# Substitutions in a nanobody directed at Rpo5

An exposed β-strand beside a positively charged helix end poses a mixed chemical problem. A binder must replace the water around the strand's backbone, cover nearby nonpolar groups and accommodate the charges. This was the site on the target, DNA-directed RNA polymerase subunit Rpo5 from Pyrobaculum aerophilum. Every structure here was predicted, and every statement about binding was inferred from those models without measurement.

Target sequence: MSRISLGVKEVTVIPREEAKELLKRMKLRPWQLPWIRASDPLAQKAGAKPGDVLKIVRESPTAGEAVVYRLVVPG

Starting nanobody sequence: QVQLVESGGGSAQPGGSLRLSCAVSGSLSSDFAVGWFRQAPGKQRELVARIDSRDGRTNYADSVKGRFTISRDNGWNTVYLQSNSLKPEDSAVYYCNVENFVREEGILYNYWGQGTQVTVSS

Predicted complex (target, then binder):
């Protein structure tokens, strides 16, 4: 049985300074990112804490690769 | 979907110039960036230059500042890399890249061209 989703290649917590630069470049405040709960298996796998920005790299059939950003929230 | 086709690569002498072009087609959001990356044999792909669609801000790798200039036409149909004062260290496959950010999804889609070879003789 294949456990690895074809879509997810990597899950990491972005360093604080990198997250600030990302949000500034995209002109977003942190709460404007879609959320993921700290209890989510992906957040758990990366050791994410509330307030962290989670980076999820996955395969995209149309783009080759997609990078998903999520704000980690309590729960 | 976004499609990218590079052109303008080839051979140059040290101190010479090449102008790379990237033909961009397909659907882009209002929030994207177009860039050039390069990869020499045995090395990781590295950013060379990027231009942001929203404010036109450019970023350059330190190794090319003052020598390379990224630009685009008014419609973002073609993005250029003017590569002056070329050095043997600039030899690499150059890739056009589009980062298309969909704010509602929180997803940045990366599109890549197939690359164009630049060779600067030693």
């Amino acid at each position: 049985m294949s456990r690895i989703s074809l879509g997810v290649k990597e899950v990491t917590v972005i360093p604080r300074e990198e997250a600030k630069e990302l949000l500034k470049r995209m002109k977003l405040r942190p709460w404007q990112l879609p959320w993921i709960r700290a209890s989510d298996p992906l957040a758990q796998k990366a050791g994410a804490k509330p307030g962290d920005v989670l980076k999820i790299v996955r395969e995209s059939p149309t783009a080759g690769e997609a990078v998903v950003y999520r704000l980690v929230v309590p729960g | 979907q976004v499609q990218l086709v590079e052109s303008g690569g080839g051979s140059a002498q040290p101190g010479g110039s090449l102008r790379l072009s990237c033909a961009v087609s397909g659907s882009l959001s209002s929030d994207f960036a177009v860039g050039w990356f390069r990869q020499a044999p045995g090395k990781q792909r590295e950013l060379v230059a990027r231009i942001d669609s929203r404010d036109g801000r450019t970023n350059y790798a330190d190794s090319v500042k003052g020598r390379f200039t990224i630009s685009r036409d008014n419609g973002w149909n073609t993005v250029y890399l003017q590569s002056n004062s070329l050095k043997p260290e600039d030899s690499a496959v150059y890739y056009c890249n589009v980062e298309n950010f969909v704010r509602e999804e929180g997803i940045l889609y990366n599109y890549w061209g197939q690359g164009t070879q630049v060779t600067v003789s030693s």

Numbering runs sequentially along each chain and follows no antibody scheme. In the starting model, the binder's CDR3 loop lay along the target strand, with binder Glu105, Gly106, Leu108 and Asn110 using their backbones to hydrogen-bond to target Arg70, Tyr69, Val67 and Glu65, respectively. Around the helix end, binder Glu99 and Asp55 formed salt bridges with target Arg25 and Lys27. In each round, a script made substitutions in the binder and compared the result with the baseline, the best design up to then.

Round 1. Arg54Ser/Arg103Tyr/Gly106Pro ranked far lower than the starting design. Binder Arg54 had hydrogen-bonded to the backbone of target Met26, Arg103 had rested against target Leu28, and Gly106 had paired with target Tyr69. The variant could not be placed reliably, so its contacts were unknown. Proline lacks an amide hydrogen and restricts the backbone, which may have disrupted strand pairing, although it was not tested alone.

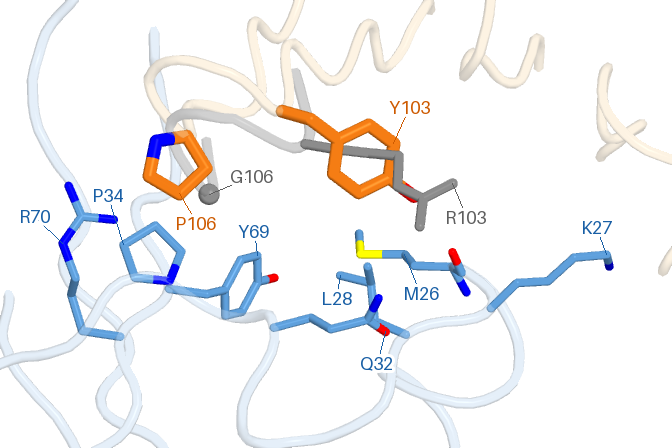
Arg103Tyr and Gly106Pro overlaid on the earlier pose near target Leu28 and Tyr69, with old side chains gray, new ones orange and target residues blue. These views use one predicted model apiece and draw its polar contacts as dashes; a bond that most other predictions lack is treated as absent in the text.

Round 2. With Phe101Leu/Leu108His/Tyr111Trp, predicted binding was greatly reduced, and no dependable pose emerged. Binder Phe101 had covered target Met26 and Leu28, Leu108 had also touched Met26, and Tyr111 had met target Ala63. A smaller side chain at 101 and a polar one at 108 could both have weakened the nonpolar cover over the methionine.

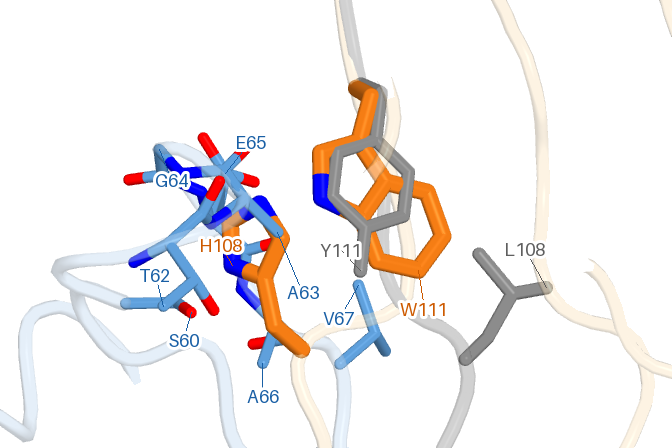
Leu108His and Tyr111Trp overlaid on the earlier pose beside target Ala63 and Val67.

Round 3. The modelled interface deteriorated sharply with Asp52Asn/Asn110Asp/Tyr111Asp, leaving the binder's position uncertain. Binder Asp52 had only grazed target Arg25, whereas Asn110 and Tyr111 had lain against target Glu65 and Ala63. Two new carboxylates near that glutamate may have been repelled, and an aromatic surface was removed as well.

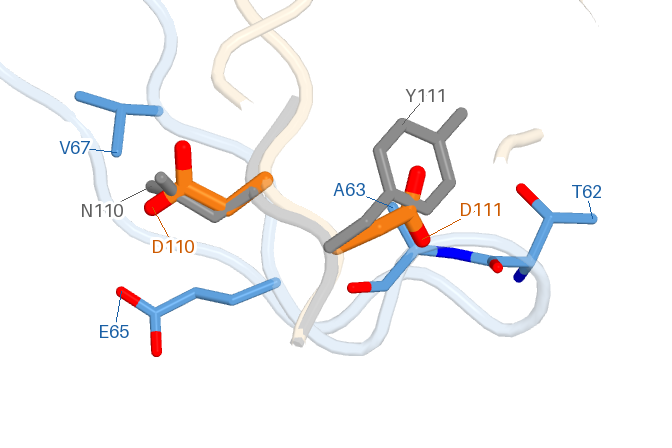
Asn110Asp and Tyr111Asp overlaid on the earlier pose near target Ala63 and Glu65.

Round 4. Asp55Asn/Ile107Arg/Leu108Phe ranked lower and gave no trustworthy pose. Neutral asparagine could not keep binder Asp55's salt bridge to target Lys27. Arginine put a charge where Ile107 had touched target Val68, and phenylalanine added bulk where Leu108 had met target Met26. Any of these might have contributed.

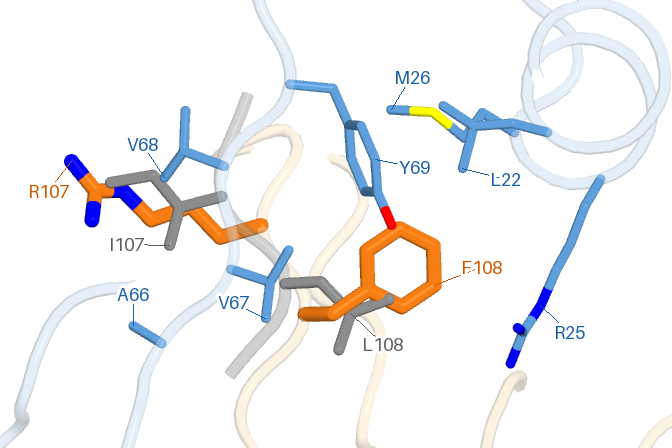
Ile107Arg and Leu108Phe with target Met26, Val67 and Val68.

Round 5. Arg103Trp alone reduced predicted binding. Binder Arg103 had leaned on target Leu28, which might seem a good neighbor for tryptophan, but the variant found no convincing placement. The rigid ring may have been a poor replacement for a flexible chain that offers both nonpolar carbons and hydrogen-bond donors.

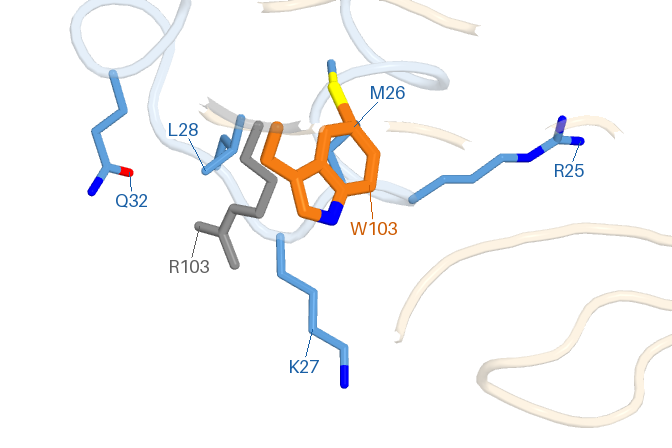
Arg103Trp near target Met26, Lys27 and Leu28.

Round 6. Ile107Lys ranked far lower, with no reliable pose. Binder Ile107 had sat against target Val68. Isoleucine is nonpolar and β-branched, which suits both a valine neighbor and an extended backbone, and lysine gives up both properties. This single substitution suggested that the position needed such character, in keeping with the arginine variant of round 4.

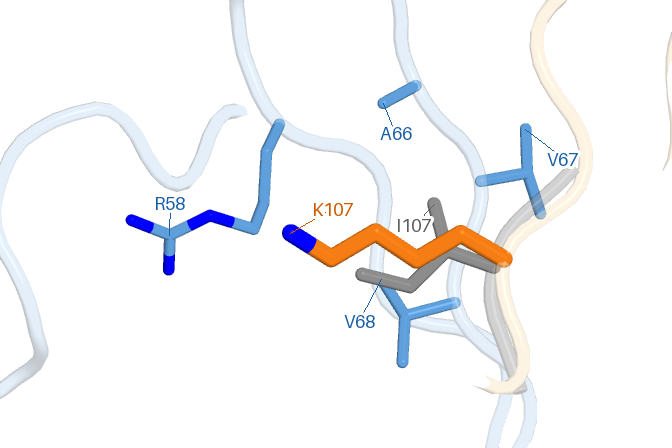
Ile107Lys beside target Arg58 and Val68.

Round 7. Predicted binding fell steeply with Glu99Asp/Phe101Tyr/Tyr109Lys, and the pose was unresolved. Aspartate is a carbon shorter than binder Glu99 and may have struggled to reach target Arg25. Lysine removed the ring that Tyr109 had laid over target Ala63 and Ala66, while position 101 gained a hydroxyl near target Met26. Their effects could not be separated.

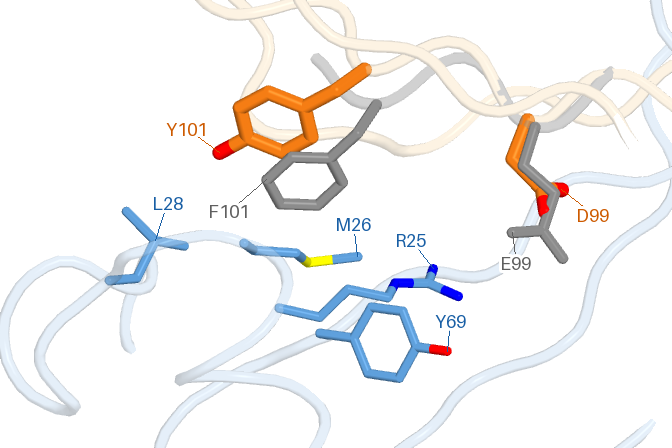
Glu99Asp and Phe101Tyr overlaid on the earlier pose near target Arg25, Met26 and Leu28.

Round 8. Asp31Tyr/Glu105Asn/Ile107His ranked much lower, and its placement was doubtful. Binder Asp31 had made no lasting contact, and Glu105 had bonded to target Arg70 through its backbone, which asparagine could also supply. Given round 6, losing Ile107's fit against target Val68 was the most plausible cause.

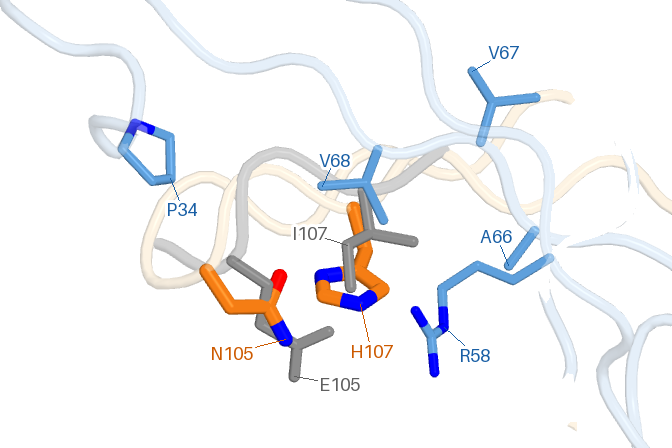
Glu105Asn and Ile107His with target Pro34 and Val68.

Round 9. Under Arg50Trp/Arg54Phe/Glu104Ile, the modelled interface deteriorated severely and yielded no credible pose. Binder Arg50 had been close to the like-charged target Arg25, and Glu104 had only brushed target Pro34. Any relief of repulsion may have been outweighed by the bulky rings, or by losing Arg54's hydrogen bond to target Met26.

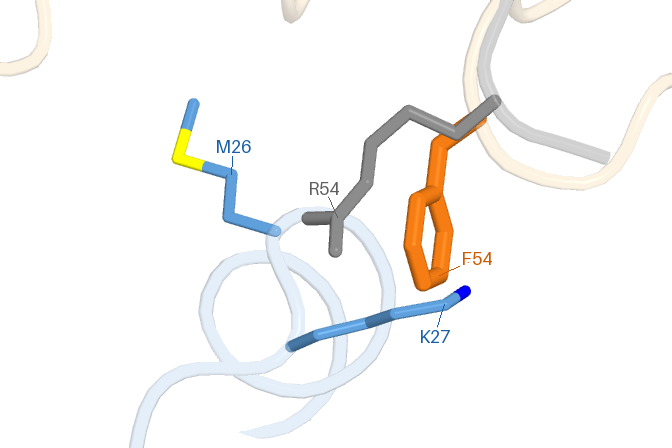
Arg54Phe overlaid on the earlier pose beside target Met26 and Lys27.

Round 10. Arg54Trp/Phe101Trp/Tyr109Ser ranked lower, without a well-defined pose. Larger rings replaced binder Arg54 and Phe101 around target Met26, where they may have crowded the site. Serine, meanwhile, was probably too small to cover target Ala63 and Ala66 as Tyr109 had. The starting design remained the baseline.

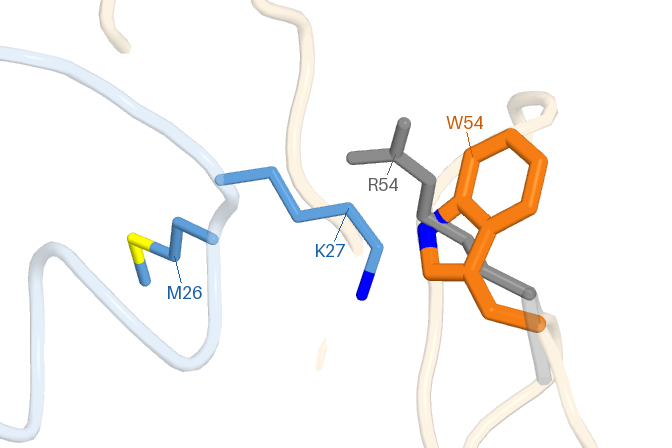
Arg54Trp overlaid on the earlier pose next to target Met26 and Lys27.

Round 11. Glu105Arg improved predicted binding and became the baseline. Binder residue 105 kept its backbone hydrogen bond to target Arg70 despite the charge reversal, and the new side chain gained no partner. Elsewhere, binder Gln1 reached target Thr62 and Arg50 settled against target Arg25, while Phe101 left target Leu28 and Arg57 approached the like-charged target Lys24. The benefit may have come from this resettling, but the local contacts did not explain it.

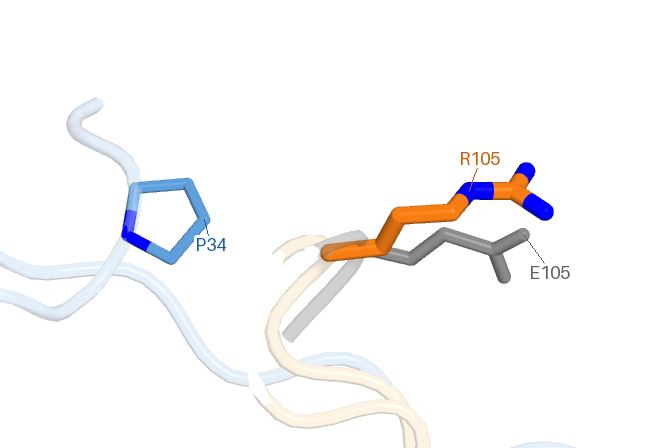
Glu105Arg near target Pro34.

Round 12. Tyr111Trp left predicted binding essentially unchanged and was not kept. The larger ring retained the contact with target Ala63 and extended to target Thr62, but binder Asp55 lost its salt bridge to target Lys27. The gain and loss may have cancelled. Tryptophan's tolerance here suggested that it had not been the main problem in round 2.

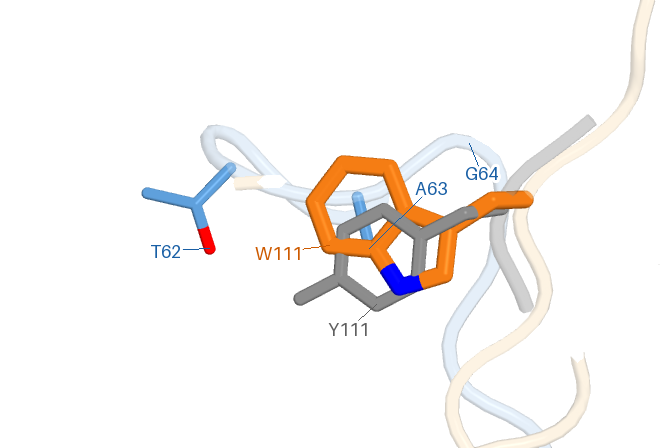
Tyr111Trp beside target Thr62, Ala63 and Gly64.

Round 13. Arg57Gly/Arg103Lys/Tyr109Trp ranked lower. Glycine abolished a salt bridge that binder Arg57 made with target Glu21 in this baseline. Arg103 had by now been hydrogen-bonding to the backbone of target Met26, whereas lysine only touched target Leu28. Trp109 kept target Ala66 but traded Ala63 for Ser60. Although binder Arg54 gained a bond to the backbone of target Arg25, it also neared the positive Lys27, and the binder lost its Arg50 and Ile107 packing. The cost was probably spread over several sites.

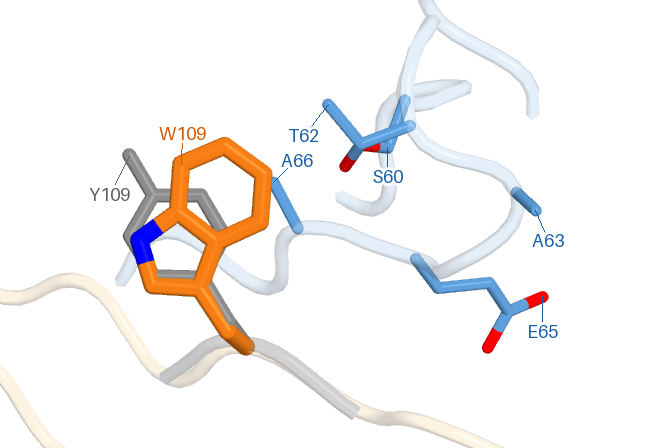
Tyr109Trp among target Ser60, Ala63 and Ala66.

Round 14. Phe101Asp/Tyr109Val/Asn110His greatly reduced predicted binding, and the binder could not be positioned with confidence. Its Phe101 had lain against target Arg25 and Met26, Tyr109 against target Ala63 and Ala66, and Asn110 had hydrogen-bonded to target Glu65. Aspartate might attract the arginine, but it is a poor partner for methionine, and removing two rings probably sacrificed much packing.

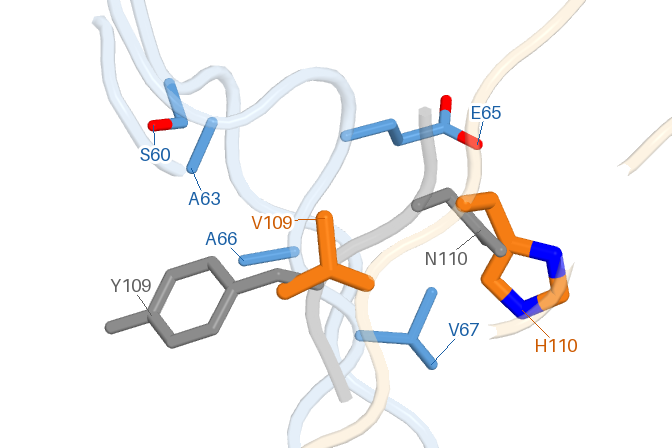
Tyr109Val and Asn110His near target Ala63, Glu65 and Ala66.

Round 15. The modelled interface improved with Phe101Tyr/Asn110Thr/Tyr111Trp, and all three were carried forward. Binder Tyr101 kept target Met26, though not Arg25, and Trp111 stayed against target Ala63. Thr110 gave up asparagine's additional contacts with target Glu65 but paired its backbone with both Gly64 and Glu65. Binder Arg103 also gained a bond to the backbone of target Arg25 and lay against Lys27, despite their like charges. Threonine's preference for strands may have helped, but it was never tested alone.

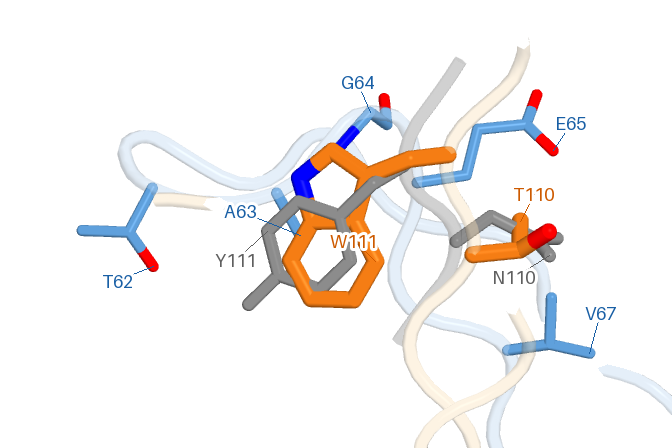
Asn110Thr and Tyr111Trp beside target Ala63, Gly64 and Glu65.

Round 16. Asp55Ser/Arg103Leu/Tyr109Lys ranked far lower and had no dependable pose. Serine removed the charge that paired binder Asp55 with target Lys27, and leucine could not reproduce Arg103's hydrogen bonds to the backbone of target Arg25 and Met26. Lysine again replaced the ring over target Ala63 and Ala66. Support was thus probably lost at both the helix end and the strand.

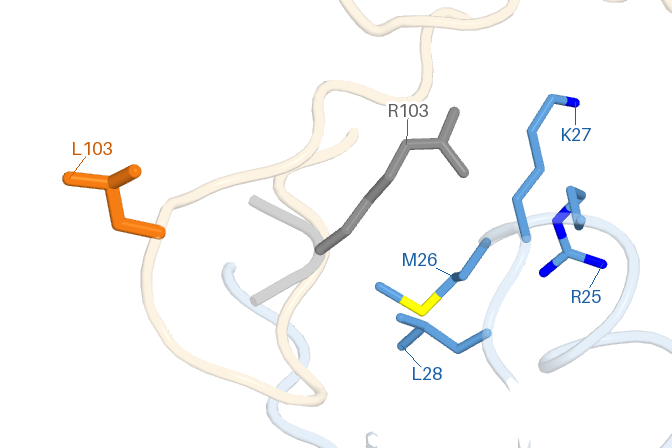
Arg103Leu overlaid on the earlier pose near target Arg25, Met26 and Lys27.

Round 17. Glu104Arg ranked about level with the baseline and was set aside. Old and new side chains alike only skimmed target Pro34, so the charge reversal had little to act on. Binder Arg103 was no longer close to the positive charge of target Lys27, with no evident benefit.

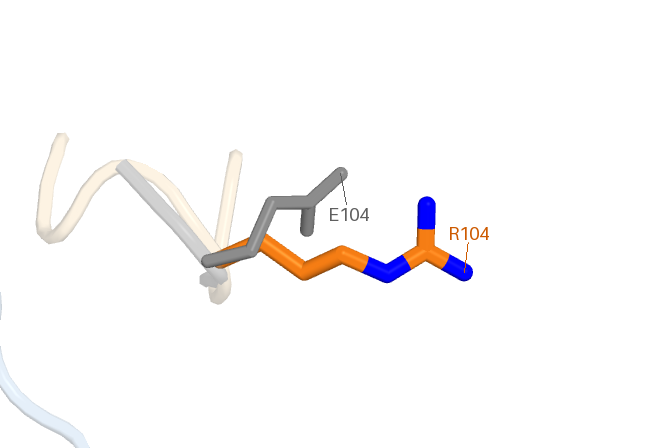
Glu104Arg, with no target residue close enough to be drawn.

Round 18. With Asp52Ser, predicted binding was reduced and the binder adopted a different pose. In this baseline, binder Asp52 had formed a salt bridge with target Lys27, whereas serine hydrogen-bonded to the backbone of target Pro61. Losing the charge pair may have let the binder shift, though the effect could have depended on the surrounding sequence.

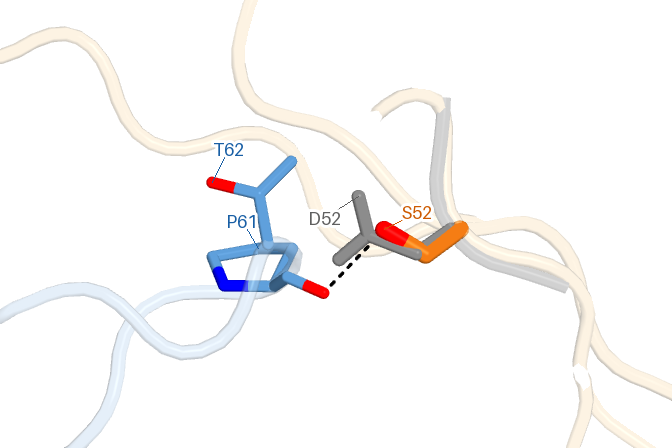
Asp52Ser near target Pro61 and Thr62, with the old binder overlaid on the new pose.

Round 19. Ala33Ser/Asp52Ser/Glu104Arg ranked higher and became the baseline. Neither binder serine made a persistent target contact, so the salt bridge from position 52 to target Lys27 was lost. Arg104 still only grazed target Pro34, and binder Arg103 again escaped the charge of Lys27. These contacts did not explain the gain. Asp52Ser alone had lowered the ranking and Glu104Arg alone had been neutral, so either Ala33Ser or an interplay among the substitutions was probably responsible.

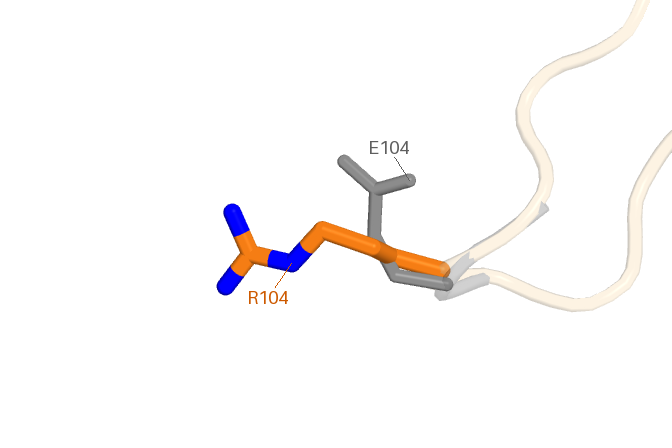
Glu104Arg, without any target residue near enough to show.

The best design overall came from round 19 and carried Ala33Ser/Asp52Ser/Phe101Tyr/Glu104Arg/Glu105Arg/Asn110Thr/Tyr111Trp. It ranked far higher than the start, although its predicted interface was only moderately certain.

Final nanobody sequence: QVQLVESGGGSAQPGGSLRLSCAVSGSLSSDFSVGWFRQAPGKQRELVARISSRDGRTNYADSVKGRFTISRDNGWNTVYLQSNSLKPEDSAVYYCNVENYVRRRGILYTWWGQGTQVTVSS

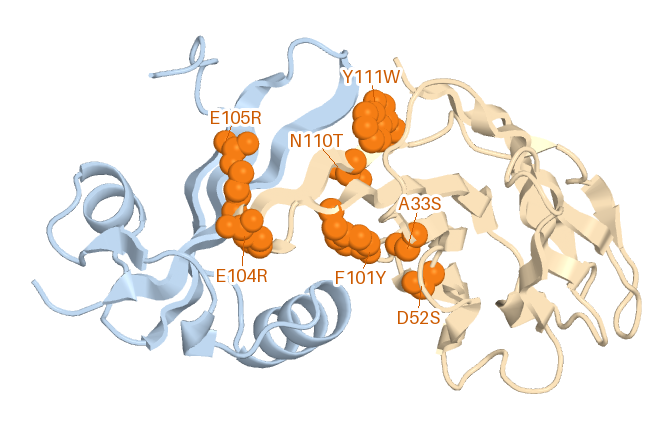
The whole final complex, with the target pale blue, the binder pale orange and side chains that differ from the start shown as orange spheres.

Overall, the predictions favored a CDR3 that paired with the target strand from Glu65 to Arg70 through the backbones of binder Arg105, Gly106, Leu108 and Thr110. Along that stretch, they favored nonpolar Ile107 against target Val68, Leu108 against target Val67 and Tyr69, Tyr109 over target Ala66, and a tyrosine or tryptophan at 111 near target Ala63 and Gly64.

At the helix end, the best model used binder Glu99 and Asp55 to pair with target Arg25 and Lys27, an aromatic ring at 101 to cover Arg25 and Met26, and Arg103 to donate hydrogen bonds to the backbone of those two residues. Arginine was preferred to glutamate at binder position 105, while 104 accepted either charge.

The clearest things to avoid, from single substitutions, were lysine at binder position 107 and tryptophan at 103. Serine at 52 was favored only in combination. More tentatively, because they were tried only alongside other substitutions, the predictions disfavored proline at 106, acidic residues at 110 and 111, replacing Tyr109, and shortening or neutralizing the acids at 99 and 55.